Q: A lysine on one helix of the target sits where a loop and two helices of an 82-residue minibinder converge. The target is the RNase H type-2 domain of ribonuclease HIII from Bacillus velezensis.

Its sequence is: MSVIGSDEVGTGDYFGPITVACAYADKTKLSLMKELGVKDSKDLKDPQIIEIAKLLIKTIPYSLLVLKNEKYNQMQEKGMSQGKMKALLHNQAISNLLRKMNGVKPEAILIDQFAEPGIYFKHLSGRDIVKEKTFFSTKAESIHLSVAAASIIARYSFLIEMDKLSREAGMTIPKGAGPHVDEAAAKLIINKGEGALRTFTKLHFANTQKAKRLVER

The starting binder is: SGKQPYDADVLPKRDPKKLLRALIRVMKKYKKGFSKDSRKITNKLIKQAEDLLKKVGLDNAKIVDLYRDILEKFSKEVKKNE

A model of the two together, with the target as the first chain:
């Protein structure tokens, strides 16, 4: 079965972007993708993700979108939920890939489910919606290798963007949203000022206020 | 018409000879189940890929182009032997 798989990375991280990737795989590519190391991305460490993604982007058609922090914050401040942001990104990435594939049609589109399908499509009201043969599942990486490929590409993009942010900050920018992240954000405020948070972080996360309190101590 | 506020990004590239090695392994494995004609074609593709591994002085973009060409031809043989 030929499938476009789609997945996103970064929605739970205080620092860094949301990345969305989709990838097309037919039967003729499945063994090669396995030989390159494609599998459920939860079973891969960051160095493996980086290496496999670099090989994948030369092997299969894909599309990648990066929603960086400043634009994320603008959209959030206008009242847009993460659910709507994800729906817009998935739909645009899939549309871009279909255009790039120049008339080649997948037998299915499989999105790693982050919302009820009805809510996903409601978020896209007023847009050109890719809806034909579109399916949703949790754990979609175990259903089709194209979703695993999408996950790997999106995660690699996220890692590249986090590395760029670390270089800009002159310090390691951590993943996640735990107390360690609060401490890193406080250090960033001390080094670059509170205004820097707009381009490094998802401002509406509770980590923003926690970091400001740490600076005041 | 309107551009979206999100960026499209191109991931960095690296040395593609690992791609050729992976493709050779897959072709050698799959040809065992092919028809005689498809095995003959696949053996030629394997030799082309092995010869590319030996060449010096090809830039990475050229190697990727040749890899994709070999992969396309191999994919046709896979379809014939479904």
């Amino acid at each position: 079965m030929s499938v476009i798989g789609s997945d996103e990375v970064g929605t739970g991280d205080y620092f860094g972007p949301i990345t969305v990737a989709c990838a097309y795989a037919d039967k003729t590519k499945l063994s090669l993708m396995k030989e390159l190391g494609v599998k459920d991305s939860k079973d891969l460490k960051d160095p493996q993700i980086i290496e496999i993604a670099k090989l994948l982007i030369k092997t299969i058609p894909y599309s990648l979108l990066v929603l960086k922090n400043e634009k994320y914050n603008q959209m959030q401040e206008k009242g847009m939920s993460q659910g709507k942001m994800k729906a817009l990104l998935h739909n645009q990435a899939i549309s871009n890939l279909l255009r790039k594939m120049n008339g080649v049609k997948p037998e299915a589109i499989l999105i790693d489910q982050f919302a009820e399908p009805g809510i996903y499509f409601k978020h896209l009201s007023g847009r050109d919606i890719v809806k034909e043969k579109t399916f949703f599942s949790t754990k979609a990486e175990s259903i089709h290798l194209s979703v695993a490929a999408a996950s790997i590409i999106a995660r690699y993009s996220f890692l590249i963007e986090m590395d760029k942010l670390s270089r800009e900050a002159g310090m390691t920018i951590p993943k996640g949203a735990g107390p360690h992240v609060d401490e890193a954000a406080a250090k960033l405020i001390i080094n670059k000022g509170e205004g820097a948070l707009r381009t490094f972080t998802k401002l509406h996360f509770a980590n923003t206020q926690k970091a400001k309190r740490l600076v005041e101590r | 018409s309107g551009k979206q506020p999100y960026d499209a990004d191109v991931l960095p590239k690296r040395d593609p000879k690992k791609l050729l090695r992976a493709l050779i392994r897959v072709m050698k494995k799959y040809k065992k189940g092919f028809s005689k004609d498809s095995r003959k074609i696949t053996n030629k593709l394997i030799k082309q890929a092995e010869d590319l591994l030996k060449k010096v002085g090809l830039d990475n973009a050229k190697i990727v182009d040749l890899y994709r060409d070999i992969l396309e031809k191999f994919s046709k043989e896979v379809k014939k032997n479904e």

How are replacements in the binder judged?

A: Each effect comes from rating a modelled interface, so structures and outcomes alike are computed, not measured. Every mutant is built on the running best and compared with it.

Q: With V26L, would the binder hold the target more firmly?

A: No, less firmly, by the prediction. Binder Val26, in the first helix, rests against target Ser31, Leu32 and Glu35. The leucine version has no reliable placement, so a shortage of room is only a guess.

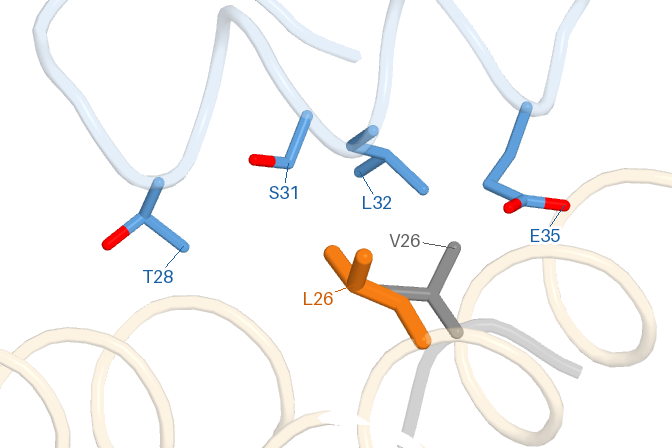
V26L near target Ser31, Leu32 and Glu35, with the old side chain gray, the new one orange and target residues blue. Here and below, any dashes link polar atoms that lie close in one sampled model; the text goes by what most predictions agree on, which may be fewer bonds.

Q: What's the binding outcome of A8L+V26Y?

A: A predicted reduction. Binder Ala8, in the N-terminal loop, only grazes target Leu64 and Leu65, and the mutant's pose is uncertain. A larger residue at position 26 again accompanies a loss, though either replacement could be responsible.

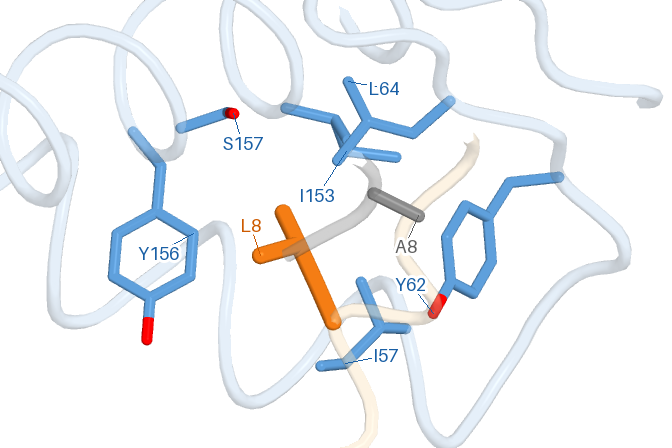
A8L near target Tyr62, Leu64 and Tyr156, with the old binder laid onto the new pose.

Q: Is V64Q bad news for binding?

A: Yes, predicted binding suffers. Binder Val64, in the third helix, leans on target Lys58. A compact nonpolar group may suit that lysine's carbon chain better than glutamine does, but there is no dependable mutant pose to check.

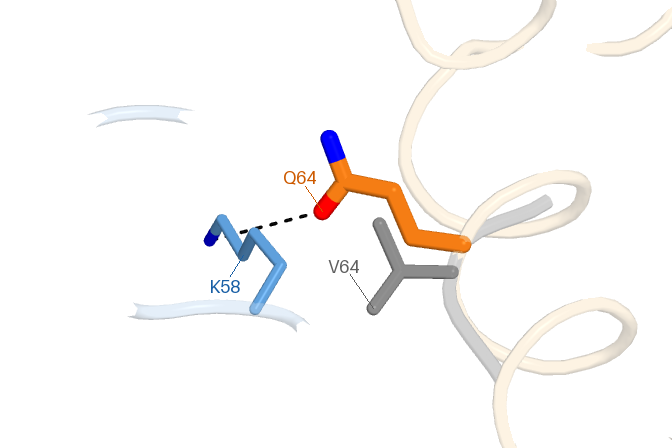
V64Q beside target Lys58.

Q: Would L23Y+R25S give a firmer hold?

A: No, a far weaker one is expected. Binder Leu23 brushes target Leu32, while binder Arg25 forms a salt bridge with target Glu35. Serine cannot supply that charge and tyrosine adds bulk, but the complex is too uncertain to show which matters.

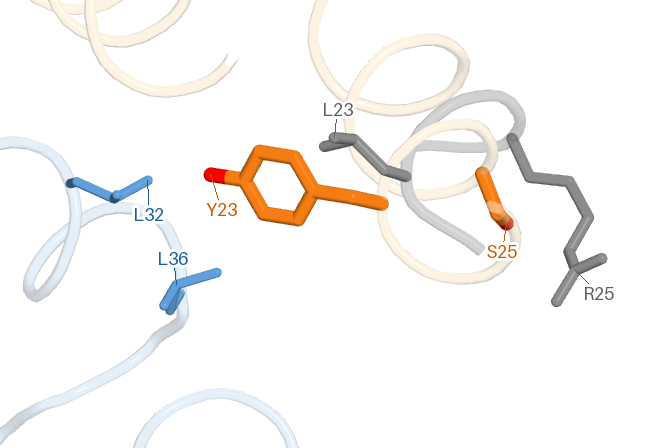
L23Y+R25S near target Leu32 and Leu36, with the old binder overlaid on the new pose.

Q: What does Q4N+D7E do to binding?

A: No meaningful shift is predicted. Binder position 4 moves from target Gln92 to Leu64 and Val66. Binder position 7 trades a backbone hydrogen bond with target Val66 and a salt bridge with Lys68 for contact with Tyr62 and a bridge to Lys100. The loop seems to have comparable alternative positions. The starting design remains the running best.

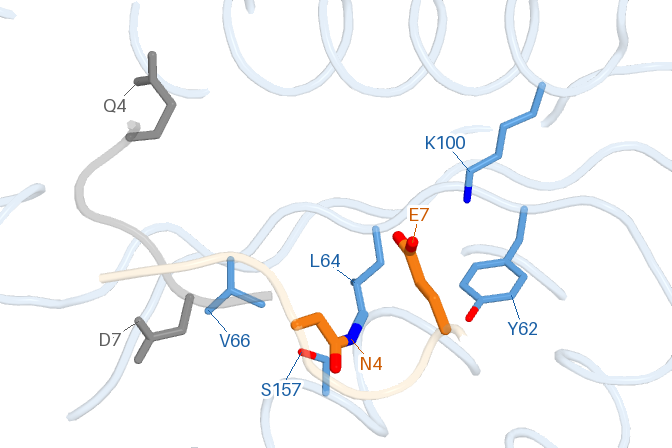
Q4N+D7E near target Tyr62, Leu64, Val66 and Lys100, with the old binder overlaid on the new pose.

Q: Does Y6F+S75E hurt binding?

A: No, predicted binding rises sharply, and this becomes the running best. Binder Tyr6 lies against target Leu65, Leu67, Leu89 and Gln92, whereas Phe6 finds no stable partner. In the third helix, binder Glu75 exchanges serine's hydrogen bond to target Thr28 for a salt bridge with Lys29, despite the nearby negative Asp26.

The pose shifts too: binder Leu19 meets target Leu36, binder Phe74 meets target Thr28, and binder Tyr30 hydrogen-bonds to the backbone of target Lys27. The new bridge may help seat the helices, but neither replacement is tested alone.

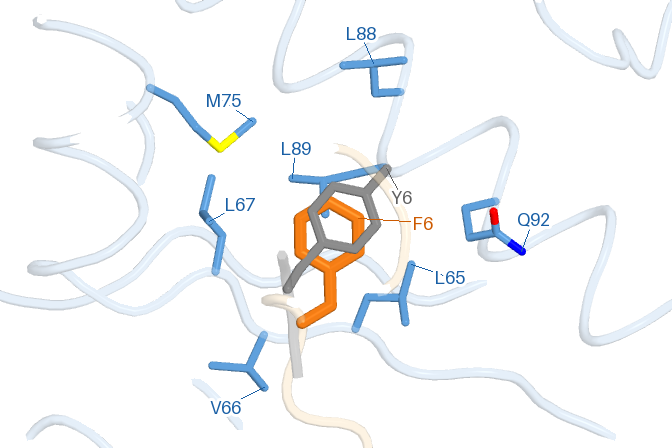
Y6F with target Leu65, Leu67, Leu89 and Gln92.

Q: Would the binder grip more firmly with A8N+Y30D?

A: No, about as firmly as before, as modelled. Binder position 8 has no lasting contact either way. Binder Asp30 keeps the hydrogen bond to target Ser31 but loses tyrosine's contacts with Lys27. The first helix loses packing against target Leu32 and Leu36, perhaps offset by new loop contacts with Ser63, Leu64 and Lys100.

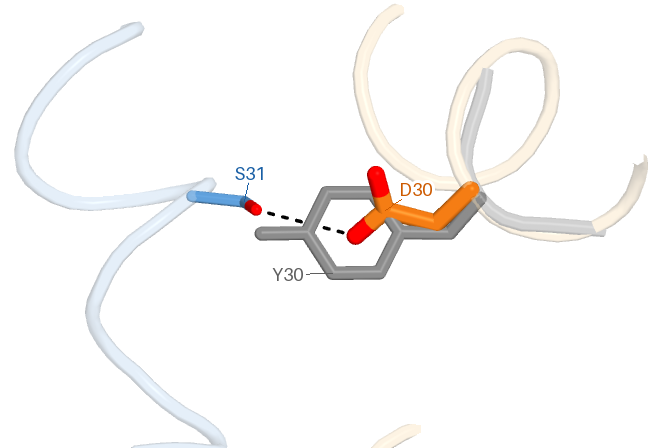
Y30D beside target Ser31, with the old binder overlaid on the new pose.

Q: What's the outcome of A8K+Y30D?

A: A reduction in computed binding. Binder Asp30 again keeps only target Ser31, and the same helix packing disappears. This mutant differs from the previous one only at binder position 8, where lysine also lacks a steady partner, so direct contacts there don't explain the difference.

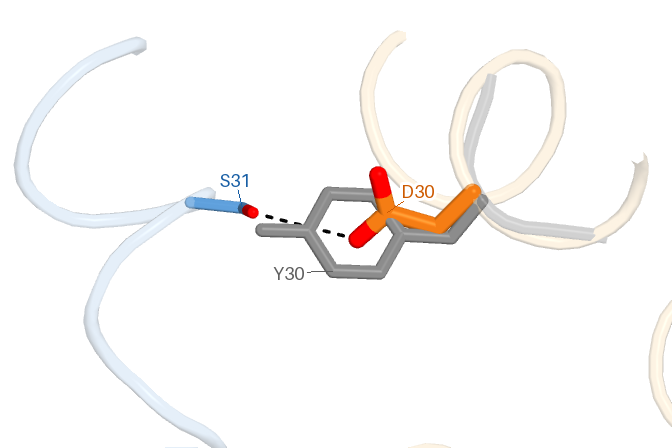
Y30D and target Ser31, with the old binder superimposed on the new pose.

Q: Is S1L+K18W bad for binding?

A: Yes, predicted binding suffers badly. Binder Leu1 reaches target Leu88 and Leu89, where serine has no settled contact. However, binder Lys18 rests on target Leu36, and Trp18 merely skims Glu35, Leu36 and Leu55. The rigid ring may fit poorly, though its effect isn't isolated.

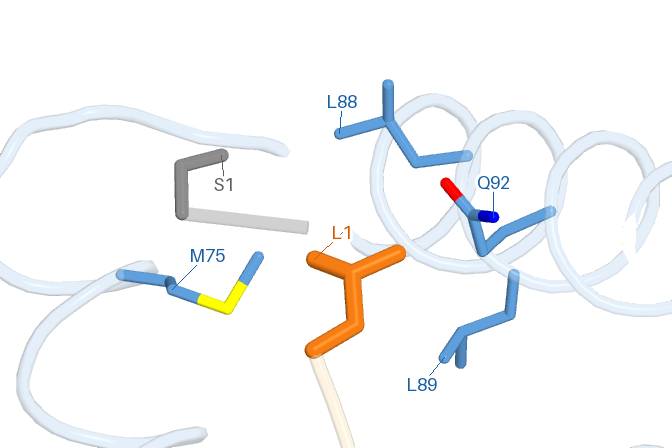
S1L near target Leu88 and Leu89, with the old binder overlaid on the new pose.

Q: Would Y67Q make the hold firmer?

A: No, far less firm, according to the prediction. Binder Tyr67, in the third helix, hydrogen-bonds to target Thr59, and the mutant cannot be placed with confidence. Glutamine can also form hydrogen bonds, so tyrosine's reach or ring probably matters.

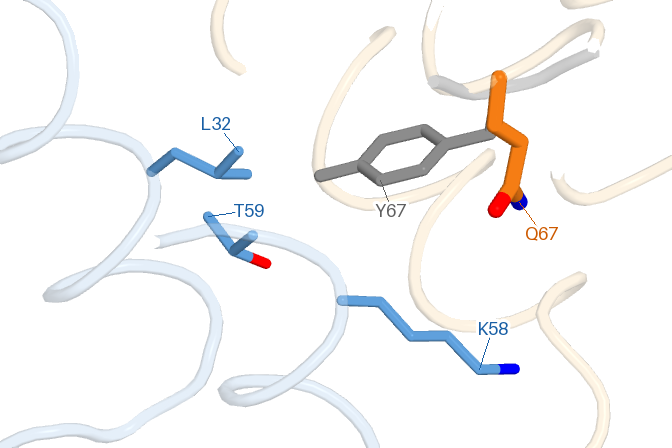
Y67Q among target Leu32, Lys58 and Thr59.

Q: How does binding fare with S1D?

A: There is no meaningful predicted change. Unlike the unattached serine, binder Asp1 lightly touches target Leu67, Lys71 and Leu89. Such glancing contact at the chain's tip seems to count for little.

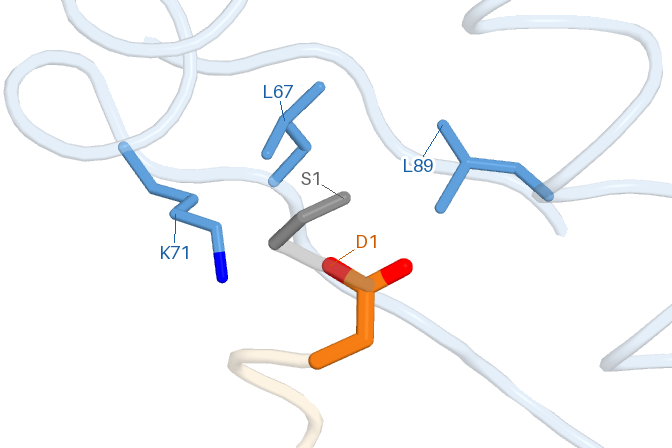
S1D near target Leu67, Lys71 and Leu89, with the old binder overlaid on the new pose.

Q: Is R14K+K18R bad news?

A: No, the prediction is neutral. Binder Lys14 still touches target Glu51 but lacks arginine's salt bridge. Binder Arg18 takes up that bridge, adds contact with target Leu55 and hydrogen-bonds to the backbone of Leu36. The two changes may cancel.

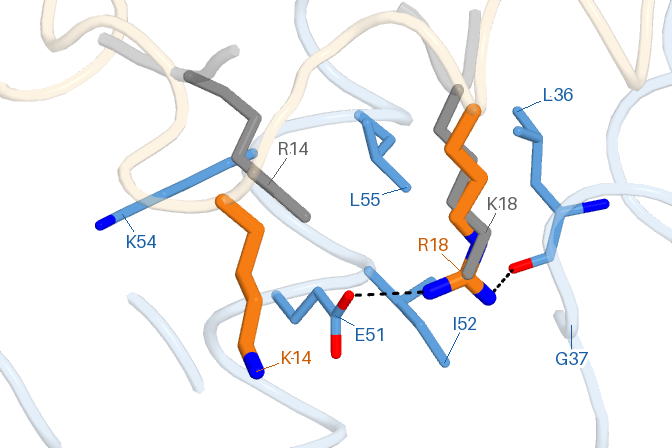
R14K+K18R near target Leu36, Glu51 and Leu55.

Q: With F6Y+R14K, would the binder hold on more tightly?

A: No, less tightly, as computed. Binder Tyr6 gains contacts that Phe6 lacks, with target Tyr62, Leu64, Tyr156, Ser157 and Ile160. Binder Lys14 loses target Glu51, this time without an arginine at 18 to compensate, which may outweigh those gains.

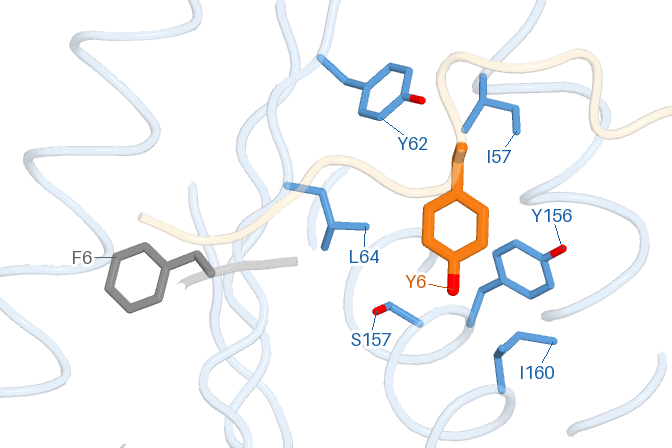
F6Y near target Tyr62, Leu64, Tyr156 and Ser157, with the old binder overlaid on the new pose.

Q: What's the binding outcome of K18R+Y30D?

A: An expected reduction. Binder position 18 swaps contact with target Leu36 for a bridge to Glu51, but binder Asp30 loses target Lys27 and hardly reaches Ser31. Binder Leu19, Leu23 and Phe74 also lose packing. Every Asp30 mutant so far sheds first-helix contacts, suggesting that tyrosine helps position that helix.

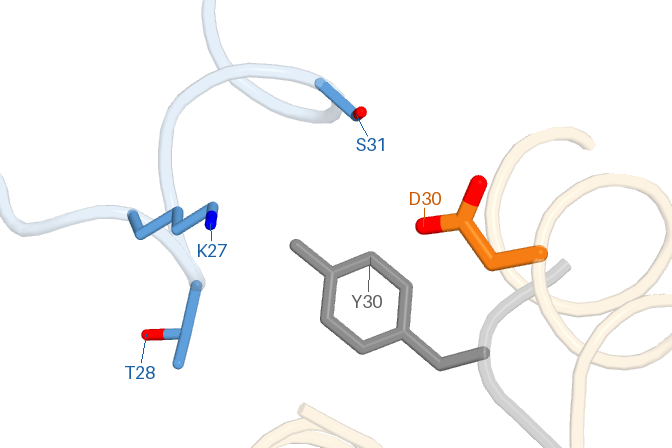
Y30D near target Lys27, Thr28 and Ser31.

Q: Does V64E+F74L harm binding?

A: Yes, modelled binding falls steeply, and no trustworthy pose emerges. In the running best, binder Val64 touches target Lys58 and binder Phe74 touches target Thr28. Glutamate might be expected to pair with the lysine, yet the result echoes V64Q. Losing the aromatic ring could also contribute.

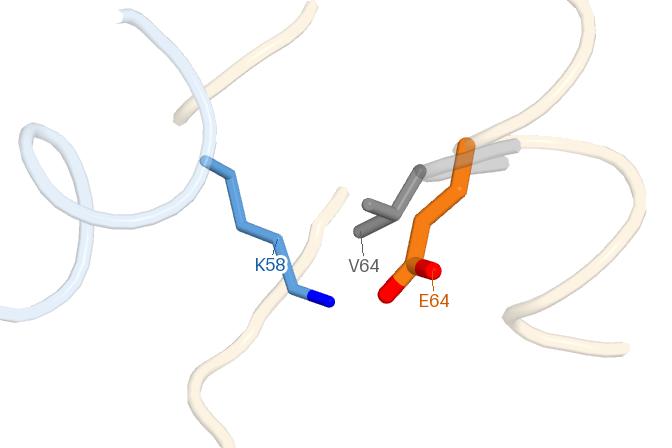
V64E beside target Lys58.

Q: Would D15L give a firmer hold?

A: Yes, a firmer one is predicted, and it becomes the running best. Binder Asp15, in the first helix, has no steady partner, whereas Leu15 nestles against target Glu51, Lys54 and Leu55. It plausibly covers their nonpolar portions while removing a negative charge near the glutamate. Binder Leu11 also gains contact with target Lys54.

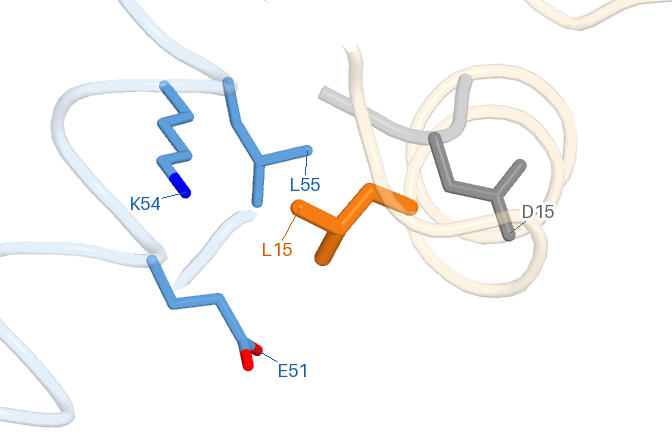
D15L among target Glu51, Lys54 and Leu55.

Q: What does L11W+R68D do to binding?

A: Nothing meaningful, by the prediction. Binder Trp11 lies against target Lys54 and Lys58, as leucine does. Binder Asp68 barely reaches target Lys58, losing arginine's packing and hydrogen bond to its backbone, but relief from like charges may balance that. Binder Phe6, which in the running best now rests on target Leu64, Tyr156 and Ser157, loses those contacts.

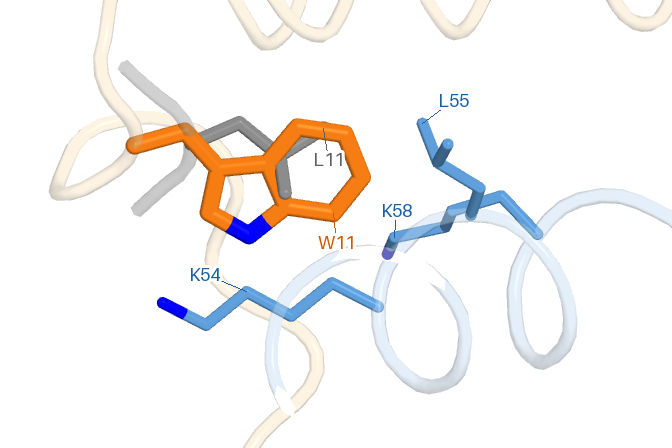
L11W near target Lys54, Leu55 and Lys58.

Q: Is L15R+F74N bad news for binding?

A: Yes, predicted binding suffers greatly. Binder Arg15 bridges to target Glu51 but gives up leucine's contacts with Lys54 and Leu55. Binder Asn74 loses the ring's contact with target Thr28, and the pose shifts. A new salt bridge apparently cannot repay the combined loss of packing.

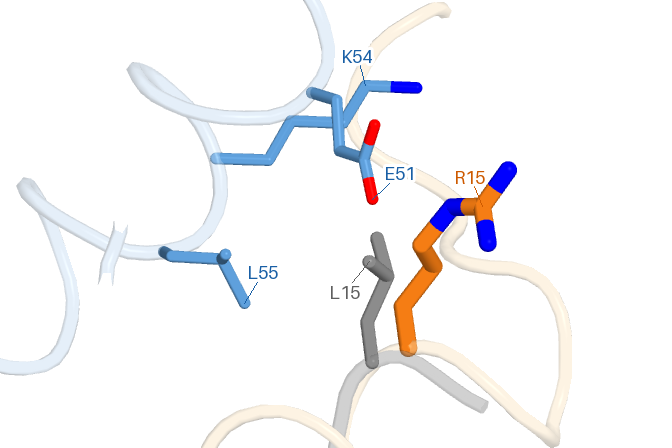
L15R near target Glu51, Lys54 and Leu55.

Q: Would F6Y+D9M make the binder hold more firmly?

A: Yes, more firmly, as predicted, making this the running best. Binder Tyr6 keeps phenylalanine's contacts with target Ile57, Leu64, Tyr156 and Ser157 and adds a hydrogen bond to Ser157. Where binder Asp9 only grazes target Lys58 and Tyr156, Met9 lies against Lys54 and Ile57, its backbone hydrogen-bonding to Lys58. Together they may anchor the loop, but F6Y also appears in a weaker mutant, so it cannot take the credit alone.

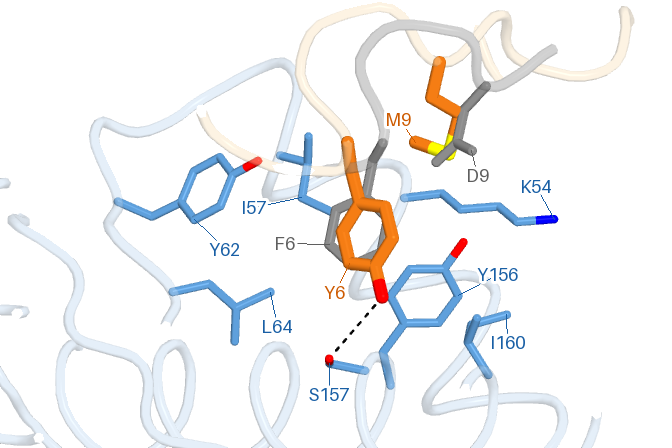
F6Y+D9M near target Lys54, Ile57, Leu64, Tyr156 and Ser157.

Q: Which design is best overall?

A: The one carrying D9M+D15L+S75E, with binder position 6 back at its original tyrosine. Its predicted binding is far better than the starting design's, and its interface is modelled with confidence.

Its sequence is: SGKQPYDAMVLPKRLPKKLLRALIRVMKKYKKGFSKDSRKITNKLIKQAEDLLKKVGLDNAKIVDLYRDILEKFEKEVKKNE

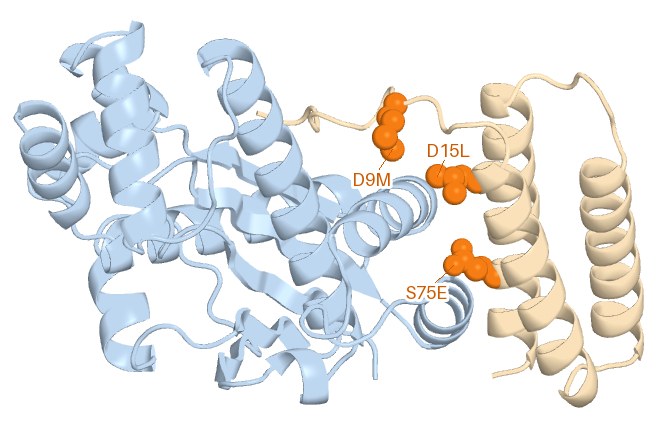
The whole final complex, with the target pale blue, the binder pale orange and side chains that differ from the start as orange spheres.

Q: What does this target want from a binder?

A: The predictions favor nonpolar packing bordered by polar partners. On the binder's first helix, Leu15, Leu19, Ala22 and a compact Val26 cover target Leu32, Leu36 and Leu55. Around them, positive residues at binder positions 14 and 18 pair with target Glu51, binder Arg25 pairs with target Glu35, and binder Tyr30 reaches target Lys27 and Ser31.

On the third helix, they favor binder Val64 against target Lys58, Tyr67 bonded to target Thr59, Phe74 on target Thr28 and Glu75 paired with target Lys29. In the loop, binder Tyr6 and Met9 suit the patch around target Ile57, although loop contacts often rearrange without any predicted gain.

They disfavor extra bulk at binder position 26, polar residues at 64 and glutamine at 67. Those preferences, and leucine at 15, have support from single replacements, while the rest are inferred from paired replacements or modelled contacts. The paired results also caution against tryptophan at 18, losing the ring at 74, and trading packing for a salt bridge.